The target was a sensor histidine kinase from Actinomycetes, possibly just one domain of it.

Target sequence: MPLPTRLAMGEVGGRLPATVERTAYFVVAEALTNAVKHAAAQTLTVTLEHVPRRLVIGVTDDGVGGATQQAGAGLHGLADRVDALGGRFILHSPAGGGTQLRVELPCGS

Starting minibinder: MGIEIIVKGGISLNLLLLIALPALQAMFKAKNPNKNISEFEKDMKKVNDILAKGDPEKGVKELIKILKKYGLEELEEFAKEIEKEIKEEKR

Modelled complex:
């Protein structure tokens, strides 16, 4: 069995608010579901970075694209959650061009 | 399917473990497409619940136990490296 997961680890930081961590979990889980079930992606890359006052989450896959907030009930609900926290939800998924998701979550520090 | 997780900086080991769980579930499901994976999903939920409470040491110990149970030795060794870092962070 090949080991498909790779991890590159930068500086370790402290805990973020529980709601922020839980939302990050849902972002990754939903992006994986879309990549596996809908996009036929071969590769998915998750990036995480804590910058001042924000957690920045990027998820990129190399699938078929065409993901929209309208087309996926999961992505629509996720965008609503991110917006409710005062965050930003940015989705770029042209047909044939894979999916790029960026989520920014305010976290106070 | 290949999954990369890149931490550019400033995230806790608790959050790293938490966001790794969906990747592990996706890999297990892909390897076992016609298998009922409900037991594995229940086991992963236990880890999720521990991490949601902010206890990465307990969470990684439970994860190691589960990875061993399902014969995922390379991932088990990776989790042990994370456990070592968690313990050094708490000394």
């Amino acid at each position: 069995m090949p080991l498909p997961t790779r991890l590159a680890m930068g500086e370790v930081g402290g805990r973020l608010p529980a709601t922020v961590e839980r939302t990050a979990y849902f972002v990754v889980a939903e992006a994986l579901t879309n990549a596996v079930k809908h996009a036929a992606a071969q590769t998915l890359t998750v990036t995480l970075e804590h910058v001042p006052r924000r957690l920045v989450i990027g998820v990129t896959d190399d699938g078929v694209g065409g993901a929209t907030q309208q087309a996926g009930a999961g992505l629509h609900g996720l965008a609503d959650r991110v917006d409710a926290l005062g965050g930003r939800f940015i989705l770029h998924s042209p047909a044939g061009g894979g999916t790029q998701l960026r989520v920014e979550l305010p976290c106070g520090s | 399917m290949g999954i990369e997780i890149i931490v550019k900086g400033g995230i806790s080991l608790n959050l790293l473990l938490l966001i790794a769980l969906p990747a592990l579930q996706a890999m297990f499901k892909a390897k076992n497409p016609n298998k009922n994976i409900s037991e594995f999903e229940k086991d992963m939920k236990k880890v999720n619940d521990i991490l949601a409470k902010g206890d990465p040491e307990k969470g990684v110990k439970e994860l190691i136990k589960i990875l061993k149970k399902y014969g995922l030795e390379e991932l088990e060794e990776f989790a042990k490296e994370i456990e070592k870092e968690i313990k050094e962070e708490k000394r």

Every structure here, and every gain, loss or tie in binding, was computed rather than measured.

The first step combined V7F and A26K. Binder V7, on the strand, paired its backbone with target A8 and G10 and lay against M9, while binder A26 grazed target L32. Applied to the starting design, the mutations were predicted to disfavor binding. F7 reached target L48 and K26 met L3, but binder I3 left target L32. The ring may have been too bulky for this stretch of strand.

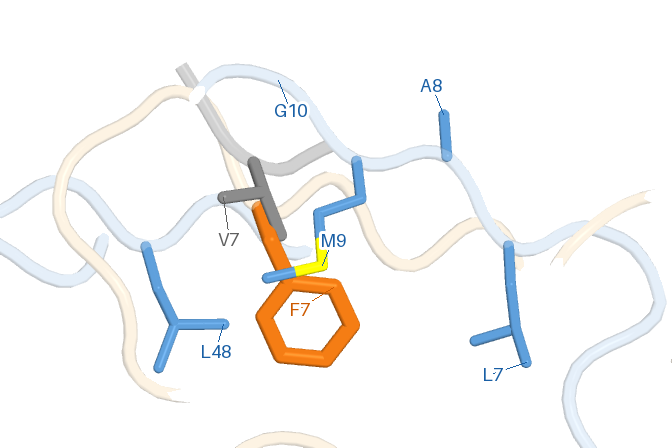
V7F near target M9 and L48, with the old side chain gray, the new one orange and the target's residues blue. The close-ups each come from a single predicted structure, whose polar contacts are dashed; only those that persist from model to model count as bonds in the text.

Next came L15P and E74M. Binder L15, in the first helix, rested on target E21 and L55, and E74 skimmed target L3. The variant showed far poorer predicted binding, and the model could not place it reliably. Proline lacks the amide hydrogen that a helix uses, so L15P was the likelier culprit.

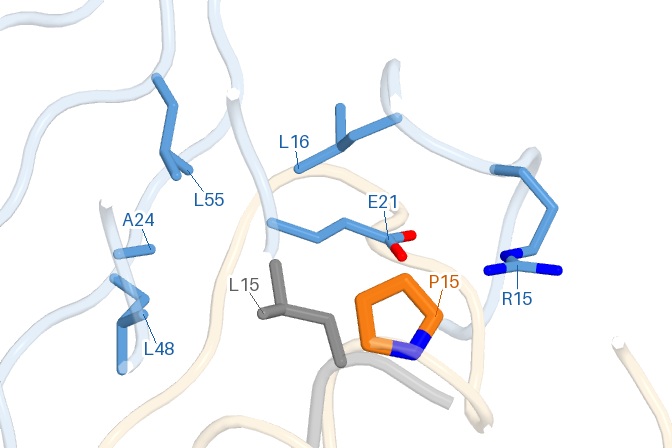
L15P with target E21, L48 and L55.

Take G2H with V7A, both on the strand. Binder G2 paired with the backbone of target Q42 and L44, and V7 lay against target M9. The combination was predicted to help binding and became the best design so far. H2 added a hydrogen bond to the backbone of target P4, while A7 kept its pairing and its M9 contact. Either could have been responsible, but a methyl group seemed sufficient at position 7.

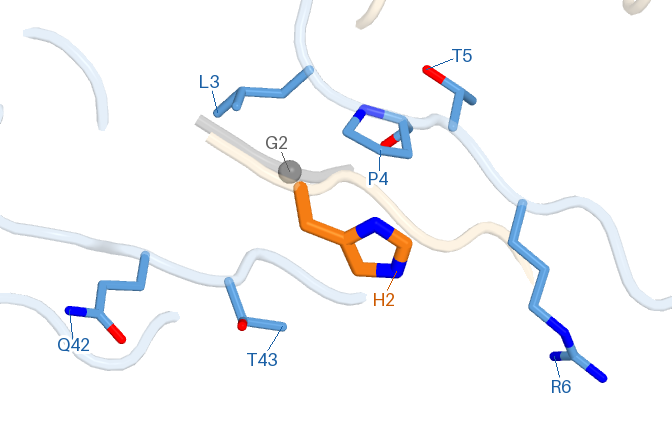
G2H with target P4 and Q42.

The following step tried E4L and I11L. Binder E4 formed a salt bridge with target R6, and I11, in the loop after the strand, sat against target L48 and H50. In the model, these mutations appeared to impair binding. L4 traded the salt bridge for simple contact with target R6 and T45, and L11 kept the same partners. Leucine may have suited the polar surroundings of position 4 poorly, or filled position 11 less neatly.

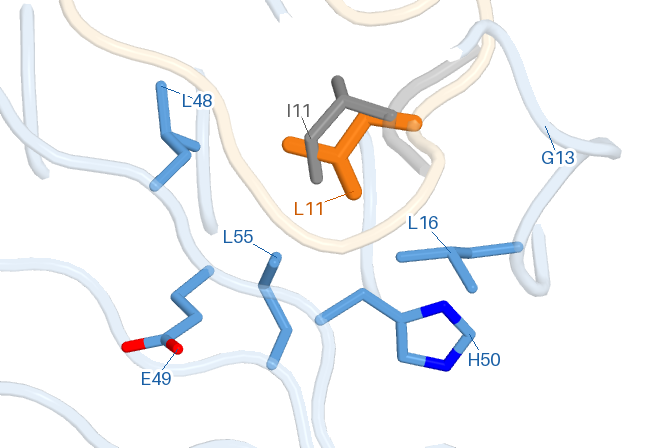
I11L with target L48 and H50.

G10V and I19L changed a loop glycine that brushed target E11 through G14, and a helix isoleucine seated on target A24, V28 and L48. Their predicted effect, relative to the best design so far, was to reduce binding. V10 leaned on target E11 and G13, and L19 added Y25, but binder I11 lost target L48. Replacing the flexible glycine may have pulled the loop out of position.

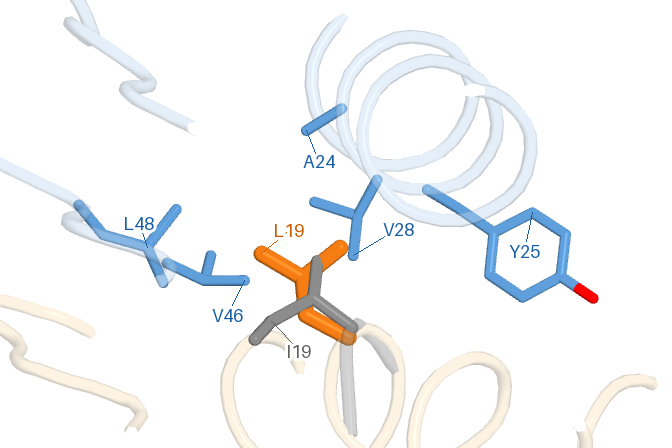
I19L with target A24, Y25, V28 and L48.

E4T, N14H, L16V and N48R came together. Besides the E4 salt bridge, binder N14 touched target R15 and hydrogen-bonded to E21, L16 covered target L7 and M9, and N48 just reached target Y25. Applied to the best design so far, the set favored binding in the prediction and was carried forward. H14 hydrogen-bonded to target R15, R48 lay against Y25 and hydrogen-bonded to it, and V16 kept its partners. T4, well suited to a strand, retained the backbone pairing without the salt bridge, which was therefore dispensable here. No mutation could be credited alone.

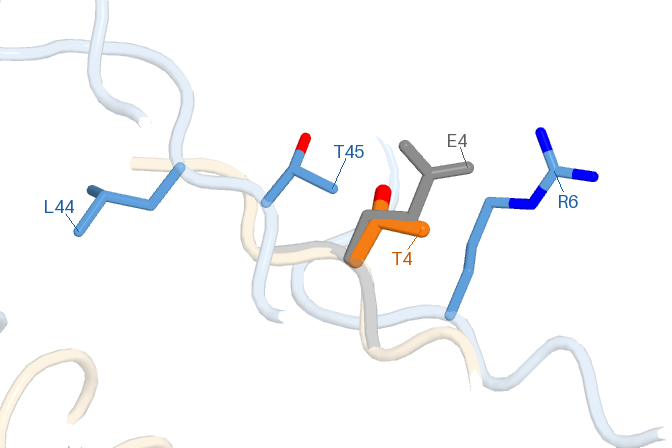
E4T with target R6, L44 and T45.

Then came H2P, L63M and E85K. Binder H2 touched target L3 and P4 and paired with Q42 and L44, while the other two positions had no lasting target contact. This variant showed poorer computed binding. P2 lost the Q42 pairing and the histidine's contacts, M63 stayed clear, and K85 only grazed the target near M9. Proline cannot donate a backbone hydrogen bond, which probably frayed the strand's end.

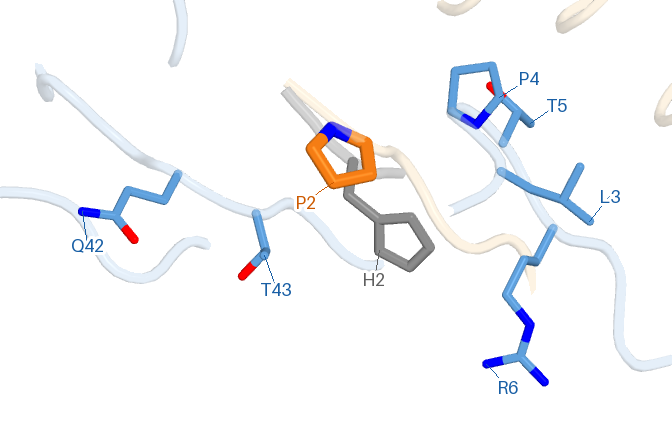
H2P with target L3, P4 and Q42.

Consider I19P, P22V and I82V. In the first helix, binder I19 rested on target A24, V28 and L48, and P22 on Y25, V28 and A29; binder I82 brushed target L7. The mutations were predicted to hurt binding badly. P19 kept only V28, V22 lost V28, and V82 remained marginal. The existing proline evidently fitted, whereas the new one likely distorted the helix and stripped away hydrophobic contact.

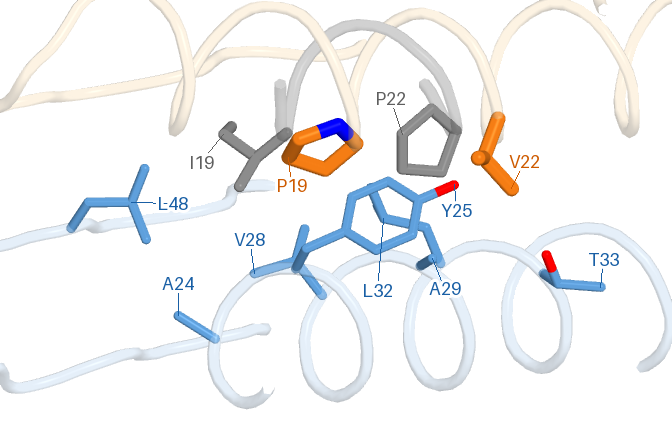
P22V and I19P with target A24, Y25, V28 and A29.

I5F, V16G and F78T all replaced binder residues touching target L7, with V16 also on M9 and F78 on T5 and R6. They appeared to impair modelled binding severely. F5 added target T5 and V46, but G16 lost contact and T78 scarcely reached T5. The hydrophobic cover around L7 had probably been thinned too far, and glycine is also a poor helix former.

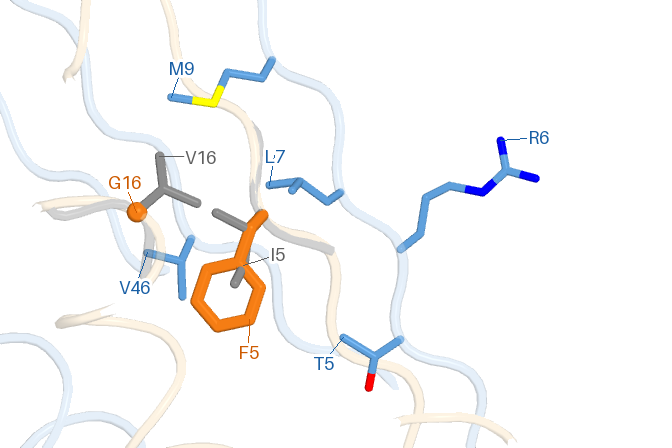
I5F and V16G with target L7, M9 and V46.

The next step made H2F, I6A and I11F. Binder H2 hydrogen-bonded to the backbone of target L3, I6 lay across T45 and T47, and I11 met L48, E49 and H50. The effect on predicted binding was a large reduction. F2 touched target P2 through P4 but lost that side-chain hydrogen bond, A6 gave up the threonines, and F11 extended to L55. The added aromatic surface may have crowded the site, or simply failed to repay those losses.

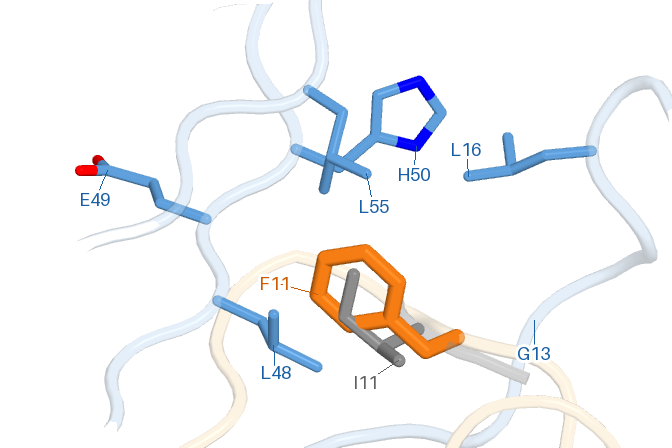
I11F with target L48, H50 and L55.

E74K and F78L altered the fourth helix, where binder E74 touched target P4 and F78 covered T5, R6 and L7. Applied to the best design so far, they were computed to be roughly binding-neutral and were not kept. K74 lost contact and L78 only skimmed L7, but binder I82 moved onto L7, perhaps compensating. The aromatic ring did not seem essential.

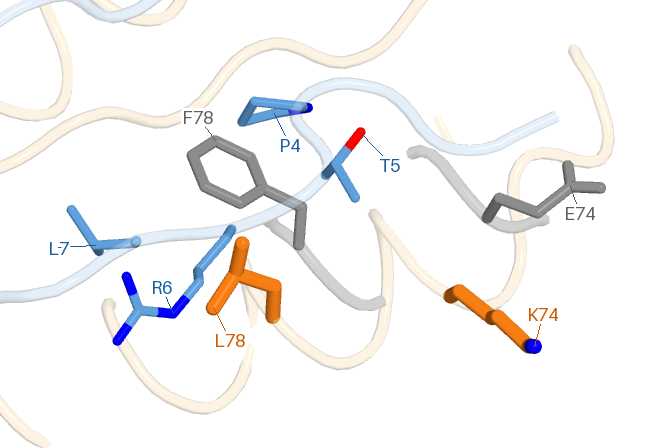
F78L and E74K with target P4, T5, R6 and L7.

I11F and I19L were then combined with E81R and E89S. Binder I11 and I19 shared target L48, while E81 lightly touched target L7, and E89 V12 and G13. The variant showed much poorer predicted binding. F11 again reached target L55 and L19 again added Y25, with R81 still marginal and S89 out of contact. Binder L15 lost target L48, suggesting that the reshaped neighbors had disturbed a closely fitted cluster.

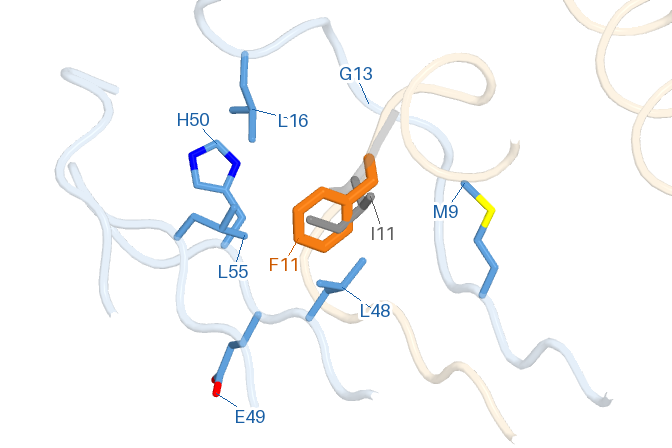
I11F among target G13, L48, H50 and L55.

Now take A7Y and I11T. Binder A7 touched target M9, and I11 lay along L48, E49 and H50. The pair was predicted to hurt binding greatly. Y7 added target L7, but binder V16 lost both L7 and M9, as though displaced by the ring. The smaller, more polar T11 retained L48 but not E49 or H50. Like F7 earlier, Y7 hinted that this position had little room.

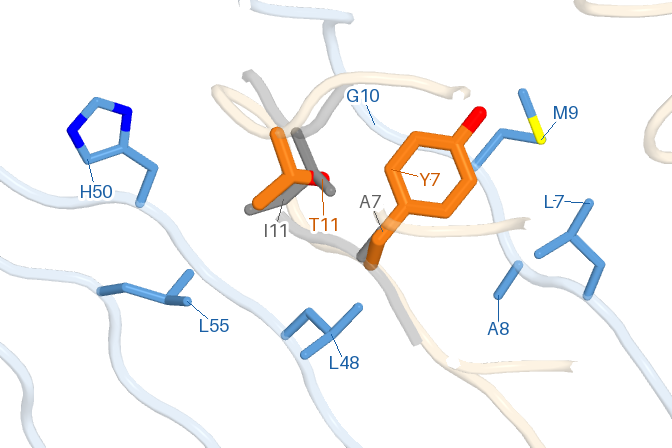
I11T and A7Y with target L7, M9, L48 and H50.

Another step paired I3A with V16Y. Binder I3 made backbone hydrogen bonds to target P4 and R6, and V16 rested on L7 and M9. These mutations appeared to weaken computed binding. A3 lost the P4 bond, while Y16 kept its partners and hydrogen-bonded to the backbone of target A8. Alanine favors strands less than isoleucine does, which may have outweighed the new bond.

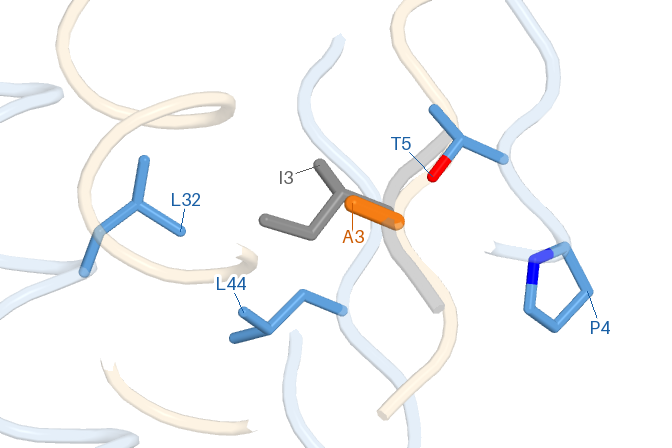
I3A with target P4, L32 and L44.

I3R, K8M and E81D followed. Binder I3 paired with target P4 and R6, K8 paired with L48 and H50 and lay beside E49, and E81 brushed L7. What they did to predicted binding was reduce it sharply. R3 touched target T5 but lost the P4 bond, M8 kept the same partners, and D81 fell out of reach. Likely costs were putting a charge near hydrophobic target L32 and L44, and removing one beside acidic E49.

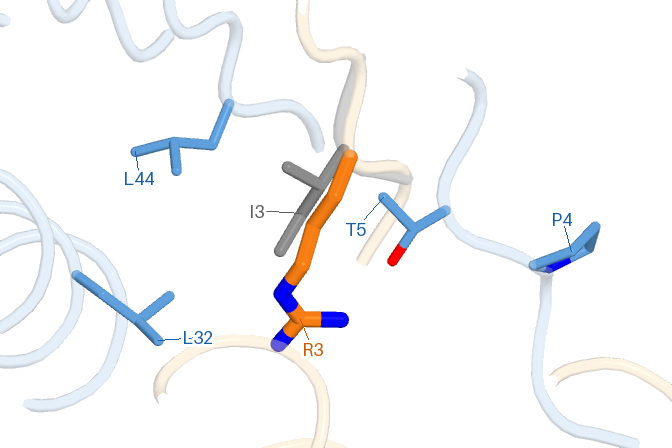
I3R with target P4, T5, L32 and L44.

With K8H, S12L and R48V, the residues replaced were binder K8 beside target E49, S12 against G14 and R15, and R48 on Y25. Applied to the best design so far, they strongly disfavored binding in the model. H8 kept its backbone pairing but left E49, V48 no longer reached Y25, and L12 added G13. Losing the long, basic side chains plausibly contributed, though the leucine could have too.

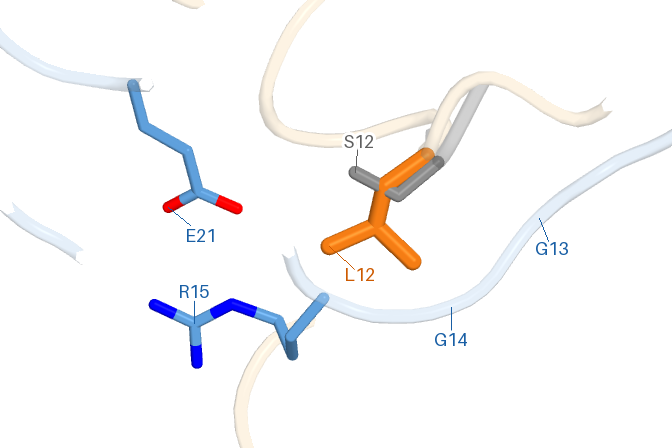
S12L with target G13, G14 and R15.

S12L was also tried with I19V and E89A, where binder S12 lay on target G14 and R15, I19 on A24, V28 and L48, and E89 near V12. This variant showed far poorer predicted binding. L12 again added target G13, V19 kept its partners, and A89 settled against V12. The contacts did not explain the drop, but serine just ahead of a helix often caps it, which leucine cannot do.

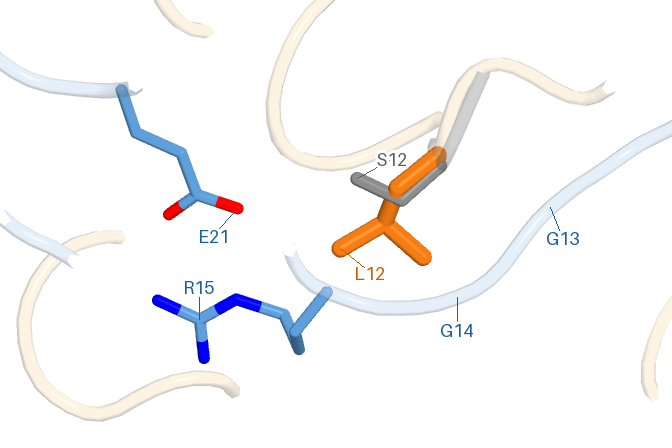
S12L beside target G14, R15 and E21.

Consider K29M, A30Y and F78M. Binder K29 grazed target V36, A30 made no lasting contact, and F78 covered target T5, R6 and L7. The set was predicted to help binding and was kept. M29 settled against target V36 and K37, probably removing repulsion between the lysines, while Y30 only brushed V36 and Q42. M78 retained T5 and L7, and binder E81 and I82 closed onto L7, perhaps accommodated by the flexible methionine. The individual contributions were not separated.

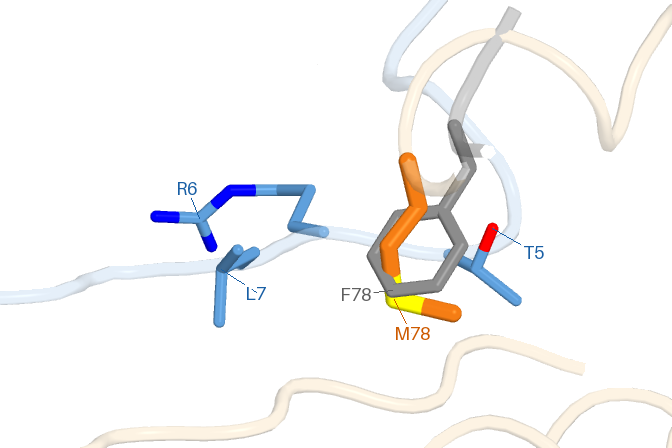
F78M with target T5, R6 and L7.

That design was the best overall, carrying G2H, E4T, V7A, N14H, L16V, K29M, A30Y, N48R and F78M. It had a confidently modelled interface and far better predicted binding than the start.

Final sequence: MHITIIAKGGISLHLVLLIALPALQAMFMYKNPNKNISEFEKDMKKVRDILAKGDPEKGVKELIKILKKYGLEELEEMAKEIEKEIKEEKR

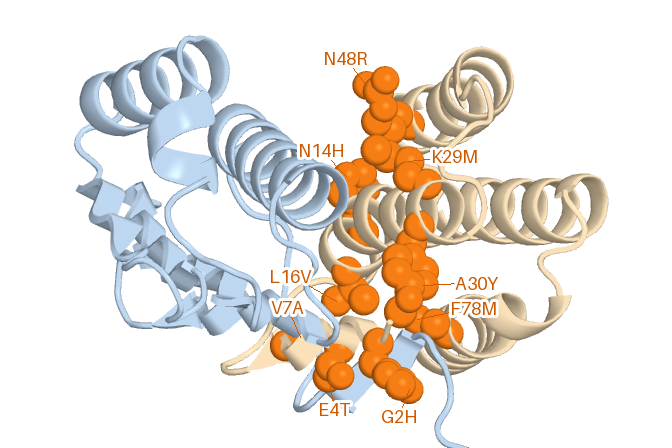
The whole final complex, with the target pale blue, the binder pale orange and side chains that differ from the start as orange spheres.

The predictions favored a binder whose residues 2 to 8 formed a strand, pairing on one side with target P4 through G10 and on the other with Q42 through H50. The preferred side chains were histidine at binder position 2, β-branched residues from 3 to 6, a small one at 7 and lysine at 8 beside target E49, followed in the loop by G10, I11 and S12.

Binder L15, I19 and P22 supplied hydrophobic contact across target A24, Y25, V28 and L48, while aliphatic residues at 5, 16 and 82, with methionine at 78, covered target L7. At the edges, the favored designs placed binder H14 by target R15, R48 by Y25 and uncharged M29 by K37.

Since mutations always came in groups, these preferences remained inferences. The predictions argued against new prolines in the strand or first helix, aromatics at 7 or 11, leucine at 12 and replacing I3 or I19, even when the substitute touched more of the target.